# Minibinder design against a putative HxlR family regulator

The target is a putative HxlR family transcriptional regulator from Actinomycetota.

Target sequence: MATETTGETDGEPTPGRTDDLAYNVFARDCPSRDALRHITDRWGSLTLGALLDGTFRFNELRRRVAGVSEKMLAQTLHALERDGLVHRTAQHTNPPRVDYALTPLGDQVARQLRMLIDLVEDRMPQVMQAREQYDAQRPAG

Starting binder sequence: SEEEREARREFLRERNAIDAFFGAALAELRRRRREAGGEGRAEIEQNIAFARLLYEFLMSELIEDYLASQ

Predicted complex (target, then binder):
């Protein structure tokens, strides 16, 4: 409204951007792009979220990430480990034990993902109300 | 072609979903930033930067997927 006269008053870019943004970091073969893809896909984000609760063996994680197949969880953990977000520790016990935990960077990423999800979930009633108002103003097609 | 129109509708639908999610998140973060002080403000700035990074990444992925489908 009046406080949004041009969108330039807050000094932050709006969605829709310009070509002067550092979008080269998102080039198709950029490692940062692969890491972002891994943390934003369904299994990556859910696995990171589950690991906020602690260190787990593979089958413990599988039970915590509802619906994930063994193959998908293994692929997910491999990608997250390769990106430096998850640490795999082989314990030399009898029998041997493999534990998965977040690295410091992985913990930081997982907490920020949790924060974003919580922010939107806290606002879902307002979002649903706005959607209902929008739909009510449009002629039914 | 009908295939091109369908791809465009899917692109627009996904763009609108990304805009709605990050619009809501950034609006709330900016509200919290106005109320915060000291170190609380610095953490919120990091959260804003992360949200903007994810927004730009997801939009870039969507655009590239759409262009690859042409």
């Amino acid at each position: 409204m009046a406080t949004e006269t041009t969108g330039e008053t807050d000094g932050e870019p709006t969605p829709g951007r310009t070509d002067d943004l550092a979008y080269n970091v998102f080039a198709r073969d950029c490692p940062s792009r692969d890491a972002l893809r891994h943390i934003t896909d369904r299994w990556g984000s859910l696995t990171l979220g589950a690991l906020l609760d602690g260190t787990f063996r593979f089958n413990e994680l599988r039970r915590r990430v509802a619906g994930v197949s063994e193959k998908m969880l293994a692929q997910t953990l491999h990608a997250l480990e390769r990106d430096g977000l998850v640490h795999r520790t082989a314990q030399h016990t009898n029998p041997p034990r493999v534990d998965y935990a977040l690295t410091p960077l992985g913990d930081q990423v997982a907490r920020q993902l949790r924060m974003l999800i919580d922010l939107v979930e806290d606002r879902m009633p307002q979002v649903m109300q706005a959607r209902e108002q929008y739909d009510a103003q449009r002629p039914a097609g | 072609s009908e295939e091109e129109r369908e791809a465009r509708r899917e692109f627009l639908r996904e763009r609108n979903a990304i805009d709605a999610f990050f619009g809501a998140a950034l609006a709330e973060l900016r509200r919290r930033r106005r109320e915060a002080g000291g170190e609380g403000r610095a953490e919120i700035e990091q959260n804003i930067a992360f949200a903007r990074l994810l927004y730009e990444f997801l939009m870039s992925e969507l655009i590239e997927d759409y262009l690859a489908s042409q």

All structures and binding effects here are predictions from modelled interfaces, and none is measured.

1. F21L+L54D makes predicted binding much weaker. In the starting binder, Phe21 on helix 1 rests against target Leu116 and Val120, while Leu54 on helix 2 grazes Leu36, Thr40, Leu113 and Leu116. The variant cannot be placed reliably. Either shrinking the ring or putting a charge beside those leucines could be responsible, and both mutations are dropped.

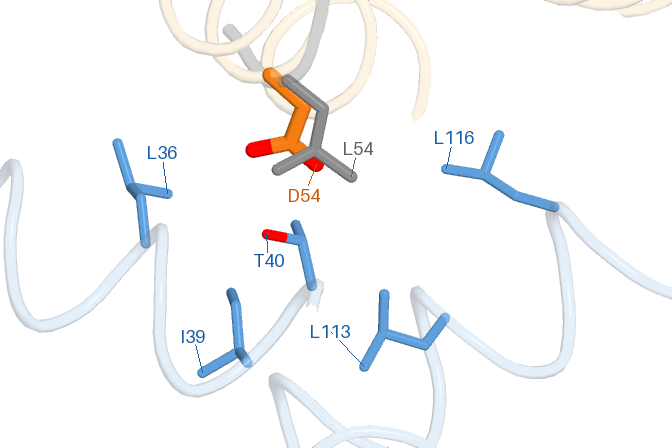
L54D overlaid on the earlier pose near target Leu36, Thr40, Leu113 and Leu116, with the old side chain gray, the new one orange and target residues blue. Only one of the repeated predictions is pictured each time, with dashes for its possible hydrogen bonds; the text counts only contacts that most of the models share.

2. A17F improves predicted binding. Ala17 on helix 1 has no consistent contact, whereas phenylalanine just reaches target Val127 and Arg131. The pose shifts, bringing binder Ala24 against Arg123, Ala51 against Leu116 and Ser60 against Phe26, so the benefit may come partly from reseating. This variant becomes the parent sequence.

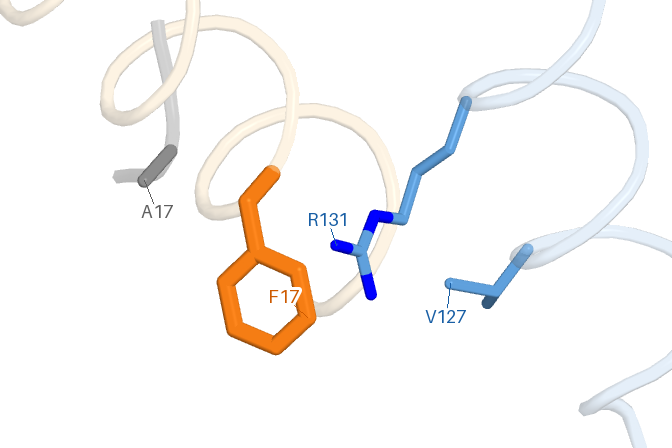
A17F with target Val127 and Arg131.

3. L12I+A24G scores far below the parent sequence. Both residues tried at binder position 12 brush target Tyr134, but Gly24 loses alanine's contact with Arg123. As the pose moves, binder Ala51 also leaves Leu116 and Leu58 leaves Thr40. Glycine removes a methyl group and tends to loosen helices, making it the likelier cause, though it is not tested alone.

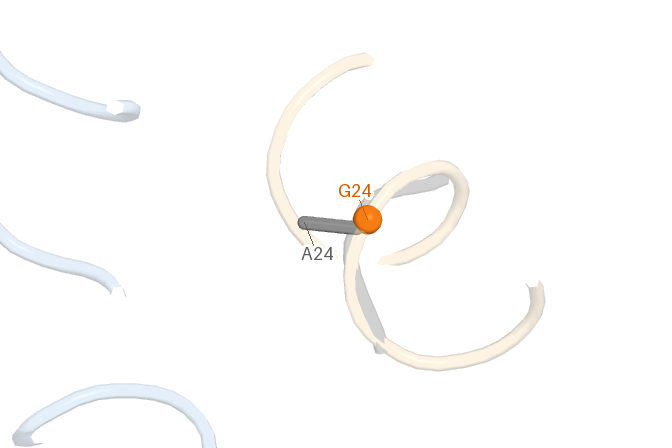
A24G, with the old binder overlaid on the new pose.

4. R32D has a strongly negative predicted effect. Arg32 on helix 1 only skims target Leu119, yet the variant has no dependable pose. That light contact does not explain the loss; repulsion from nearby target Asp122 or a less stable binder helix might.

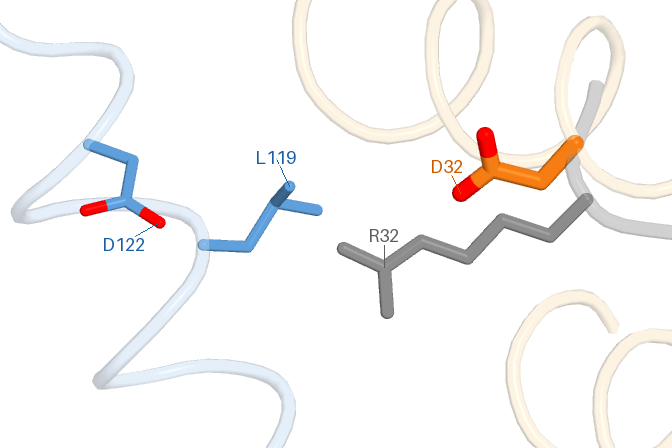
R32D with target Leu119 and Asp122.

5. With E56M+F57H, predicted affinity is much lower. On helix 2 of the parent sequence, Glu56 lies against target Phe26, and Phe57 against Arg33, Leu36 and Arg37. The variant's placement is uncertain. Histidine is smaller and more polar, and may cover the leucine and arginine stems poorly, but its effect cannot be separated from that of Met56.

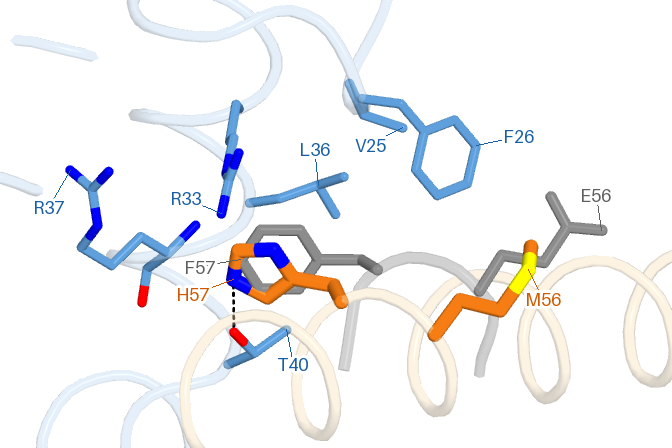
E56M+F57H with target Phe26, Arg33, Leu36 and Arg37.

6. D19E+N47S gives stronger predicted binding. Binder position 19 makes no lasting target contact in either form. On helix 2, Ser47 keeps the hydrogen bond Asn47 makes to target Gln112 but gives up Met115. In the shifted pose, binder Arg13 meets Tyr134 and Ser60 leaves Phe26. A shorter side chain at 47 may ease the fit, or glutamate may stabilize helix 1. Both mutations enter the parent sequence.

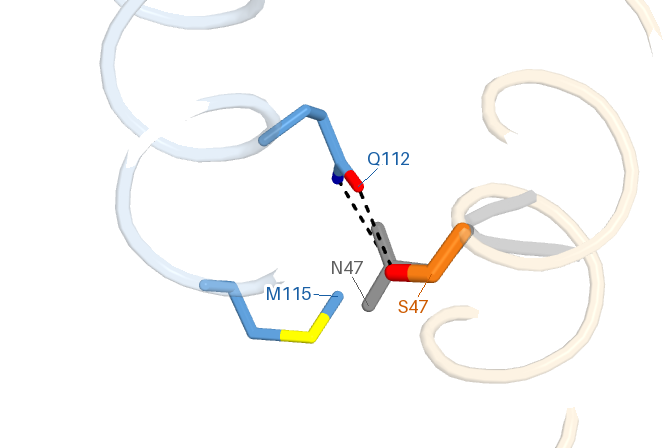
N47S with target Gln112 and Met115, the old binder overlaid on the new pose.

7. E28Q leaves predicted binding about unchanged. Glu28 on helix 1 contacts target Leu119 and forms a salt bridge with Arg123; neutral glutamine only grazes these and Asp122. Binder Arg13 and Phe17 also lose their contacts with Tyr134 and Arg131. The salt bridge appears dispensable, but with nothing gained, Glu28 stays.

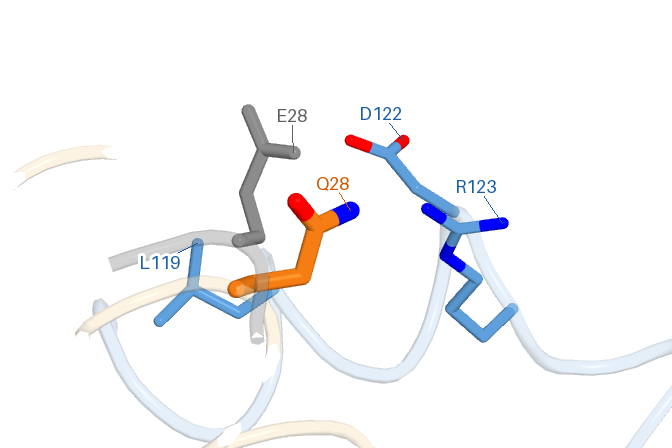
E28Q with target Leu119, Asp122 and Arg123.

8. For E19S+A51E, predicted binding is sharply reduced. Binder Glu19 has no regular partner on the target, while Ala51 on helix 2 sits against Leu116. No convincing complex emerges. Pressing a larger, charged side chain against that leucine is the more plausible problem, although Ser19 may contribute.

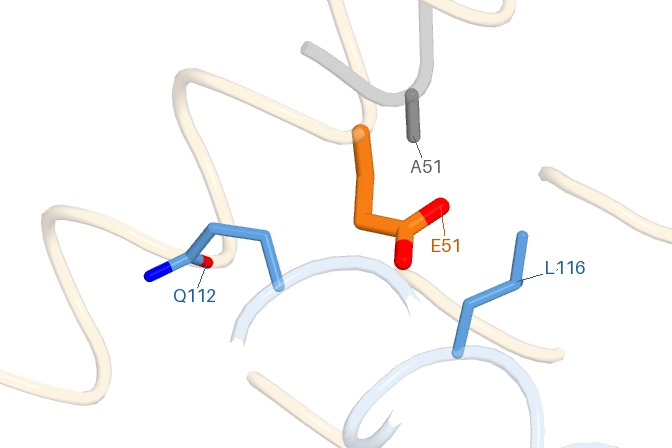
A51E with target Gln112 and Leu116.

9. R13Y scores about level with the parent sequence. Arg13 on helix 1 leans on target Tyr134 but lies near the similarly charged Arg138. Tyrosine shifts the pose and finds no persistent contact. The lost packing and the relieved repulsion may cancel, or both may be minor. Arg13 is retained.

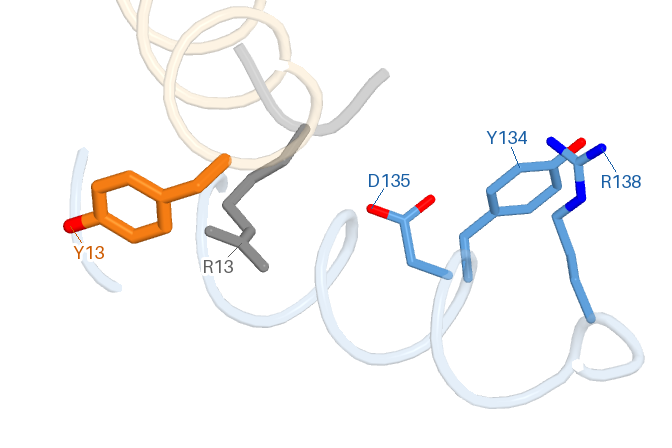
R13Y with target Tyr134, Asp135 and Arg138.

10. Predicted binding is weaker with F21M. Binder Phe21 now spans target Leu116, Ile117 and Val120, of which methionine keeps only Val120. The pose shifts, with binder Ala25 gaining Leu119 and Arg13 losing Tyr134. A flexible hydrophobic chain seems unable to cover this patch as the broad ring does.

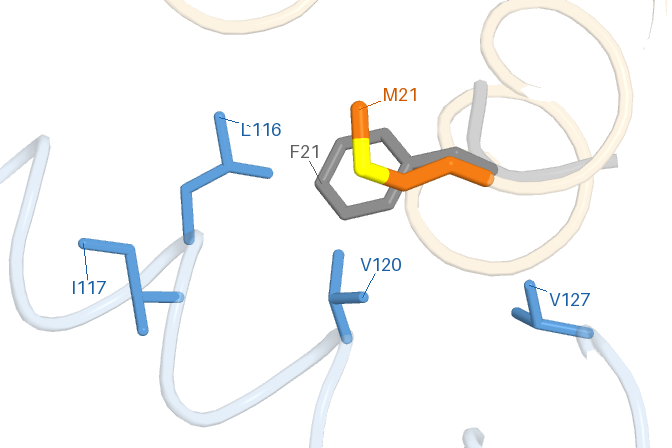
F21M with target Leu116, Ile117 and Val120.

11. E61I lowers predicted affinity. Glu61 on helix 2 forms salt bridges with target Arg33 and Arg37, whereas isoleucine merely brushes Arg33. Unlike the pairing at binder position 28, this one appears to matter, probably because the clustered arginines favor a negative partner.

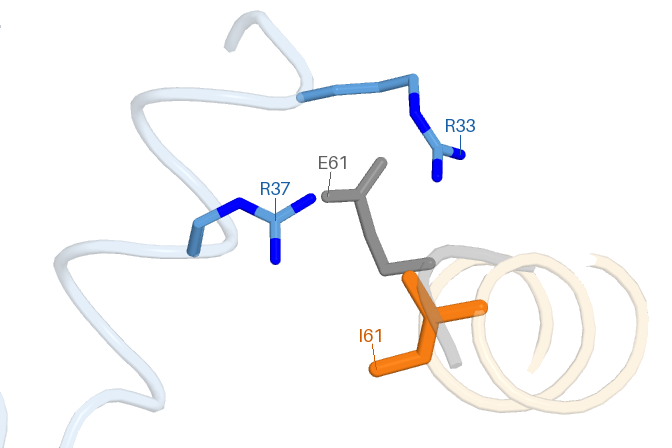
E61I with target Arg33 and Arg37.

12. The predicted effect of A51R is strongly negative. Arginine replaces the binder methyl group that lies against target Leu116, and the complex can no longer be modelled with confidence. Together with the glutamate variant in trial 8, this suggests a tight, nonpolar site that rejects long side chains of either charge.

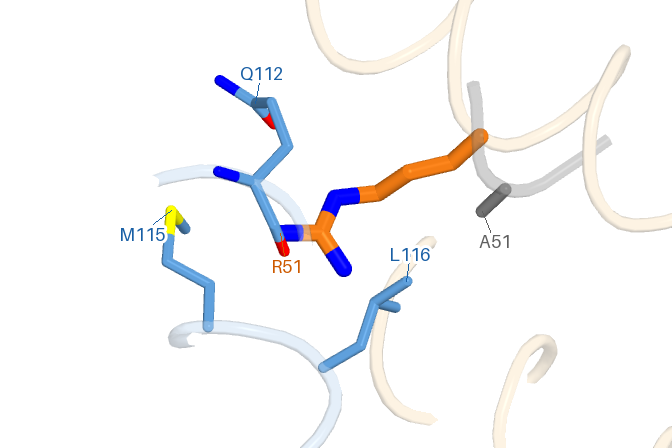
A51R with target Gln112, Met115 and Leu116.

13. S47E+F50Y greatly reduces predicted binding. Binder Ser47 hydrogen-bonds to target Gln112, and Phe50, a helical turn away, nestles among Ile39, Gln112, Leu113 and Leu116. The variant has no trustworthy pose. Tyrosine could bury an unpaired hydroxyl and glutamate could crowd Gln112, but the pair does not reveal which matters.

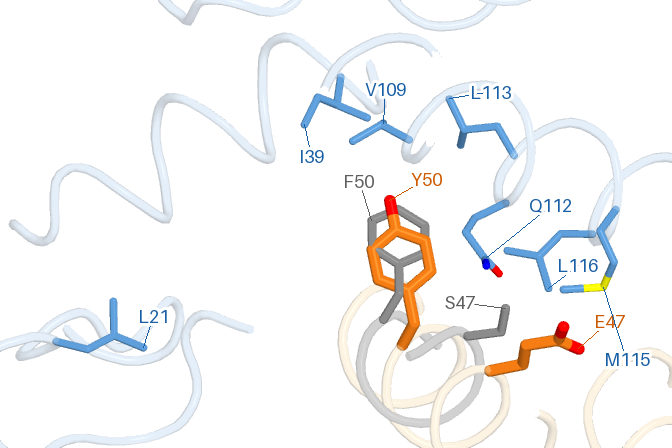
S47E+F50Y with target Ile39, Gln112, Leu113 and Leu116.

14. A24V raises predicted affinity. Ala24 on helix 1 contacts only target Arg123, while valine also reaches Val120 and Met124. Its branched, nonpolar side chain probably fills space that alanine leaves open, which fits the poor result of the glycine variant in trial 3. Val24 is carried into the parent sequence.

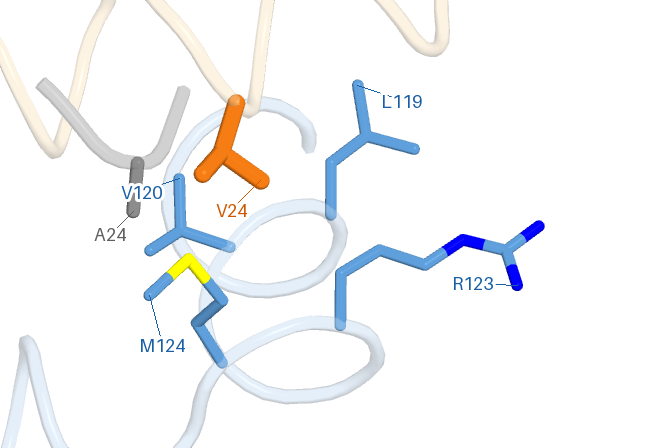
A24V with target Val120, Arg123 and Met124.

15. F50L scores far below the parent sequence. Binder Phe50 here contacts target Phe26, Gln112, Leu113 and Leu116, but leucine lets go of Phe26 and Leu113. Binder Phe21 also loses Leu116, and a new hydrogen bond from Ser60 to Arg33 does not compensate. The pocket seems to need the full reach of the phenyl ring.

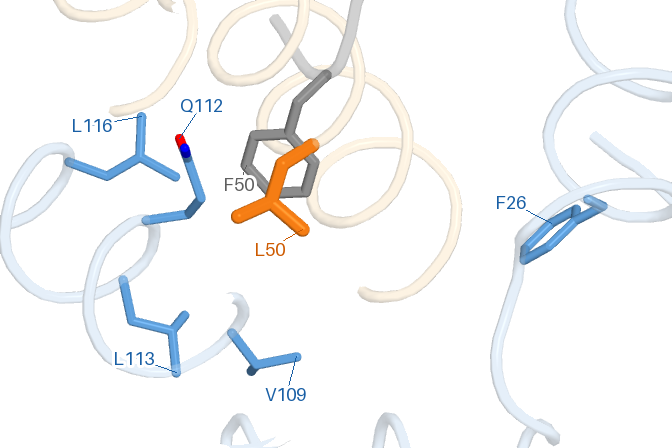
F50L with target Phe26, Gln112, Leu113 and Leu116.

16. A25E results in much weaker predicted binding. Ala25 on helix 1 lightly touches target Leu116, Leu119 and Val120, and the glutamate variant cannot be positioned with confidence. Those light contacts likely mark a close hydrophobic surface with neither room nor a partner for a carboxylate.

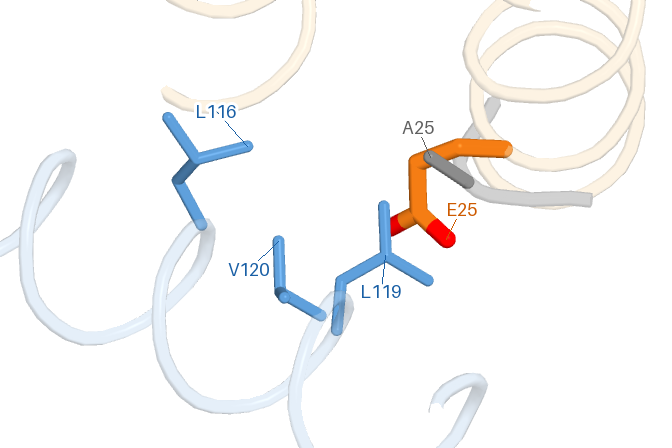
A25E with target Leu116, Leu119 and Val120.

17. With E10T, predicted affinity is essentially unchanged. Glu10, early in helix 1, skims target Tyr134, and threonine has no stable contact. This edge of the interface appears to contribute little, and the parent sequence keeps Glu10.

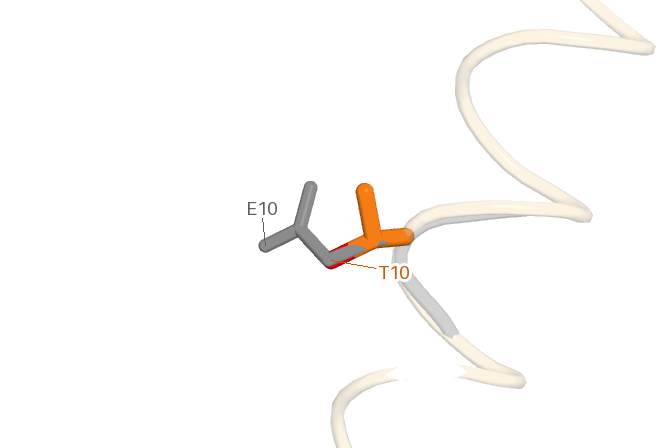
E10T, with the old binder overlaid on the new pose.

18. F21L+R30K makes predicted binding far weaker. Binder Phe21 covers target Leu116, Ile117, Val120 and Met128, while leucine holds only Val120. Position 30 has no sustained contact as either arginine or lysine. Binder Val24 loses Val120 and Leu53 loses Phe26, although Asn16 gains Tyr134 and Ser60 a hydrogen bond to Arg33. Loss of the ring is the likely cause, given trial 10, but Lys30 cannot be excluded.

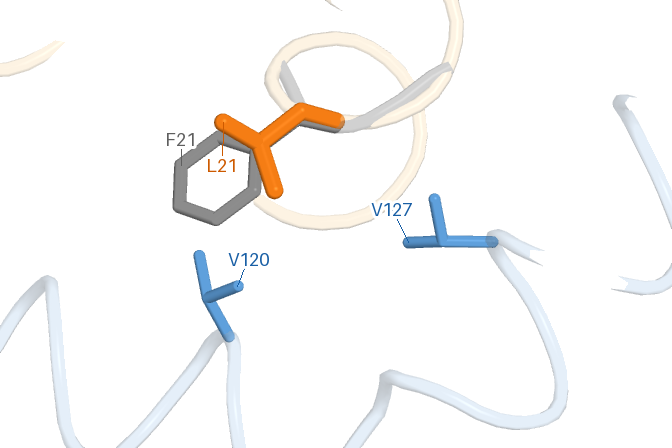
F21L with target Val120 and Val127, the old binder overlaid on the new pose.

The best design is the parent sequence established in trial 14, carrying A17F+D19E+A24V+N47S. It scores far above the starting binder, and its interface is modelled with confidence.

Final binder sequence: SEEEREARREFLRERNFIEAFFGVALAELRRRRREAGGEGRAEIEQSIAFARLLYEFLMSELIEDYLASQ

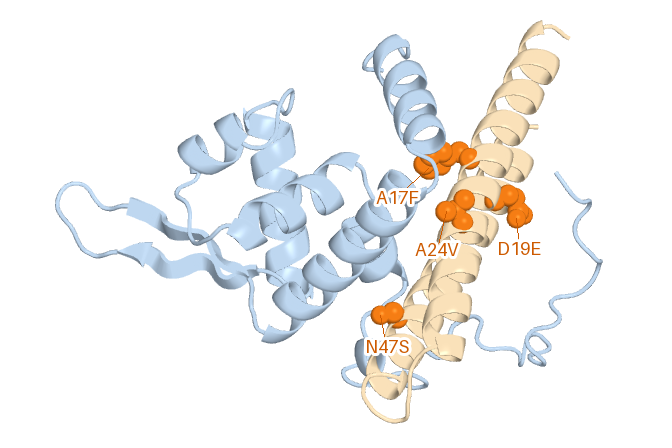
The final complex, with the target pale blue, the binder pale orange and side chains that differ from the start as orange spheres.

The predictions favor a binder that covers the target's hydrophobic surface from Leu113 to Met128, along with Phe26 and Leu36. Binder Phe21 and Phe50 appear central, since smaller hydrophobic replacements lose both contacts and predicted affinity. Valine at binder position 24 extends the packing to Val120 and Met124, and phenylalanine at 17 carries it to Val127 and Arg131.

On helix 2, the predictions favor an acidic residue at 61 opposite target Arg33 and Arg37. Binder Phe57 against those arginines and Leu36 is worth keeping, as is Ser47 bonded to Gln112, though both positions are changed only in pairs. Binder positions 10, 13 and 28 tolerate the substitutions tried.

The models favor keeping binder positions 25 and 51 small and nonpolar beside target Leu116, and they disfavor aspartate at 32. Paired mutations also argue, less firmly, against glycine at 24, tyrosine at 50 and aspartate at 54. Above all, they advise against shrinking the central phenyl rings or placing charge against the target's hydrophobic surface.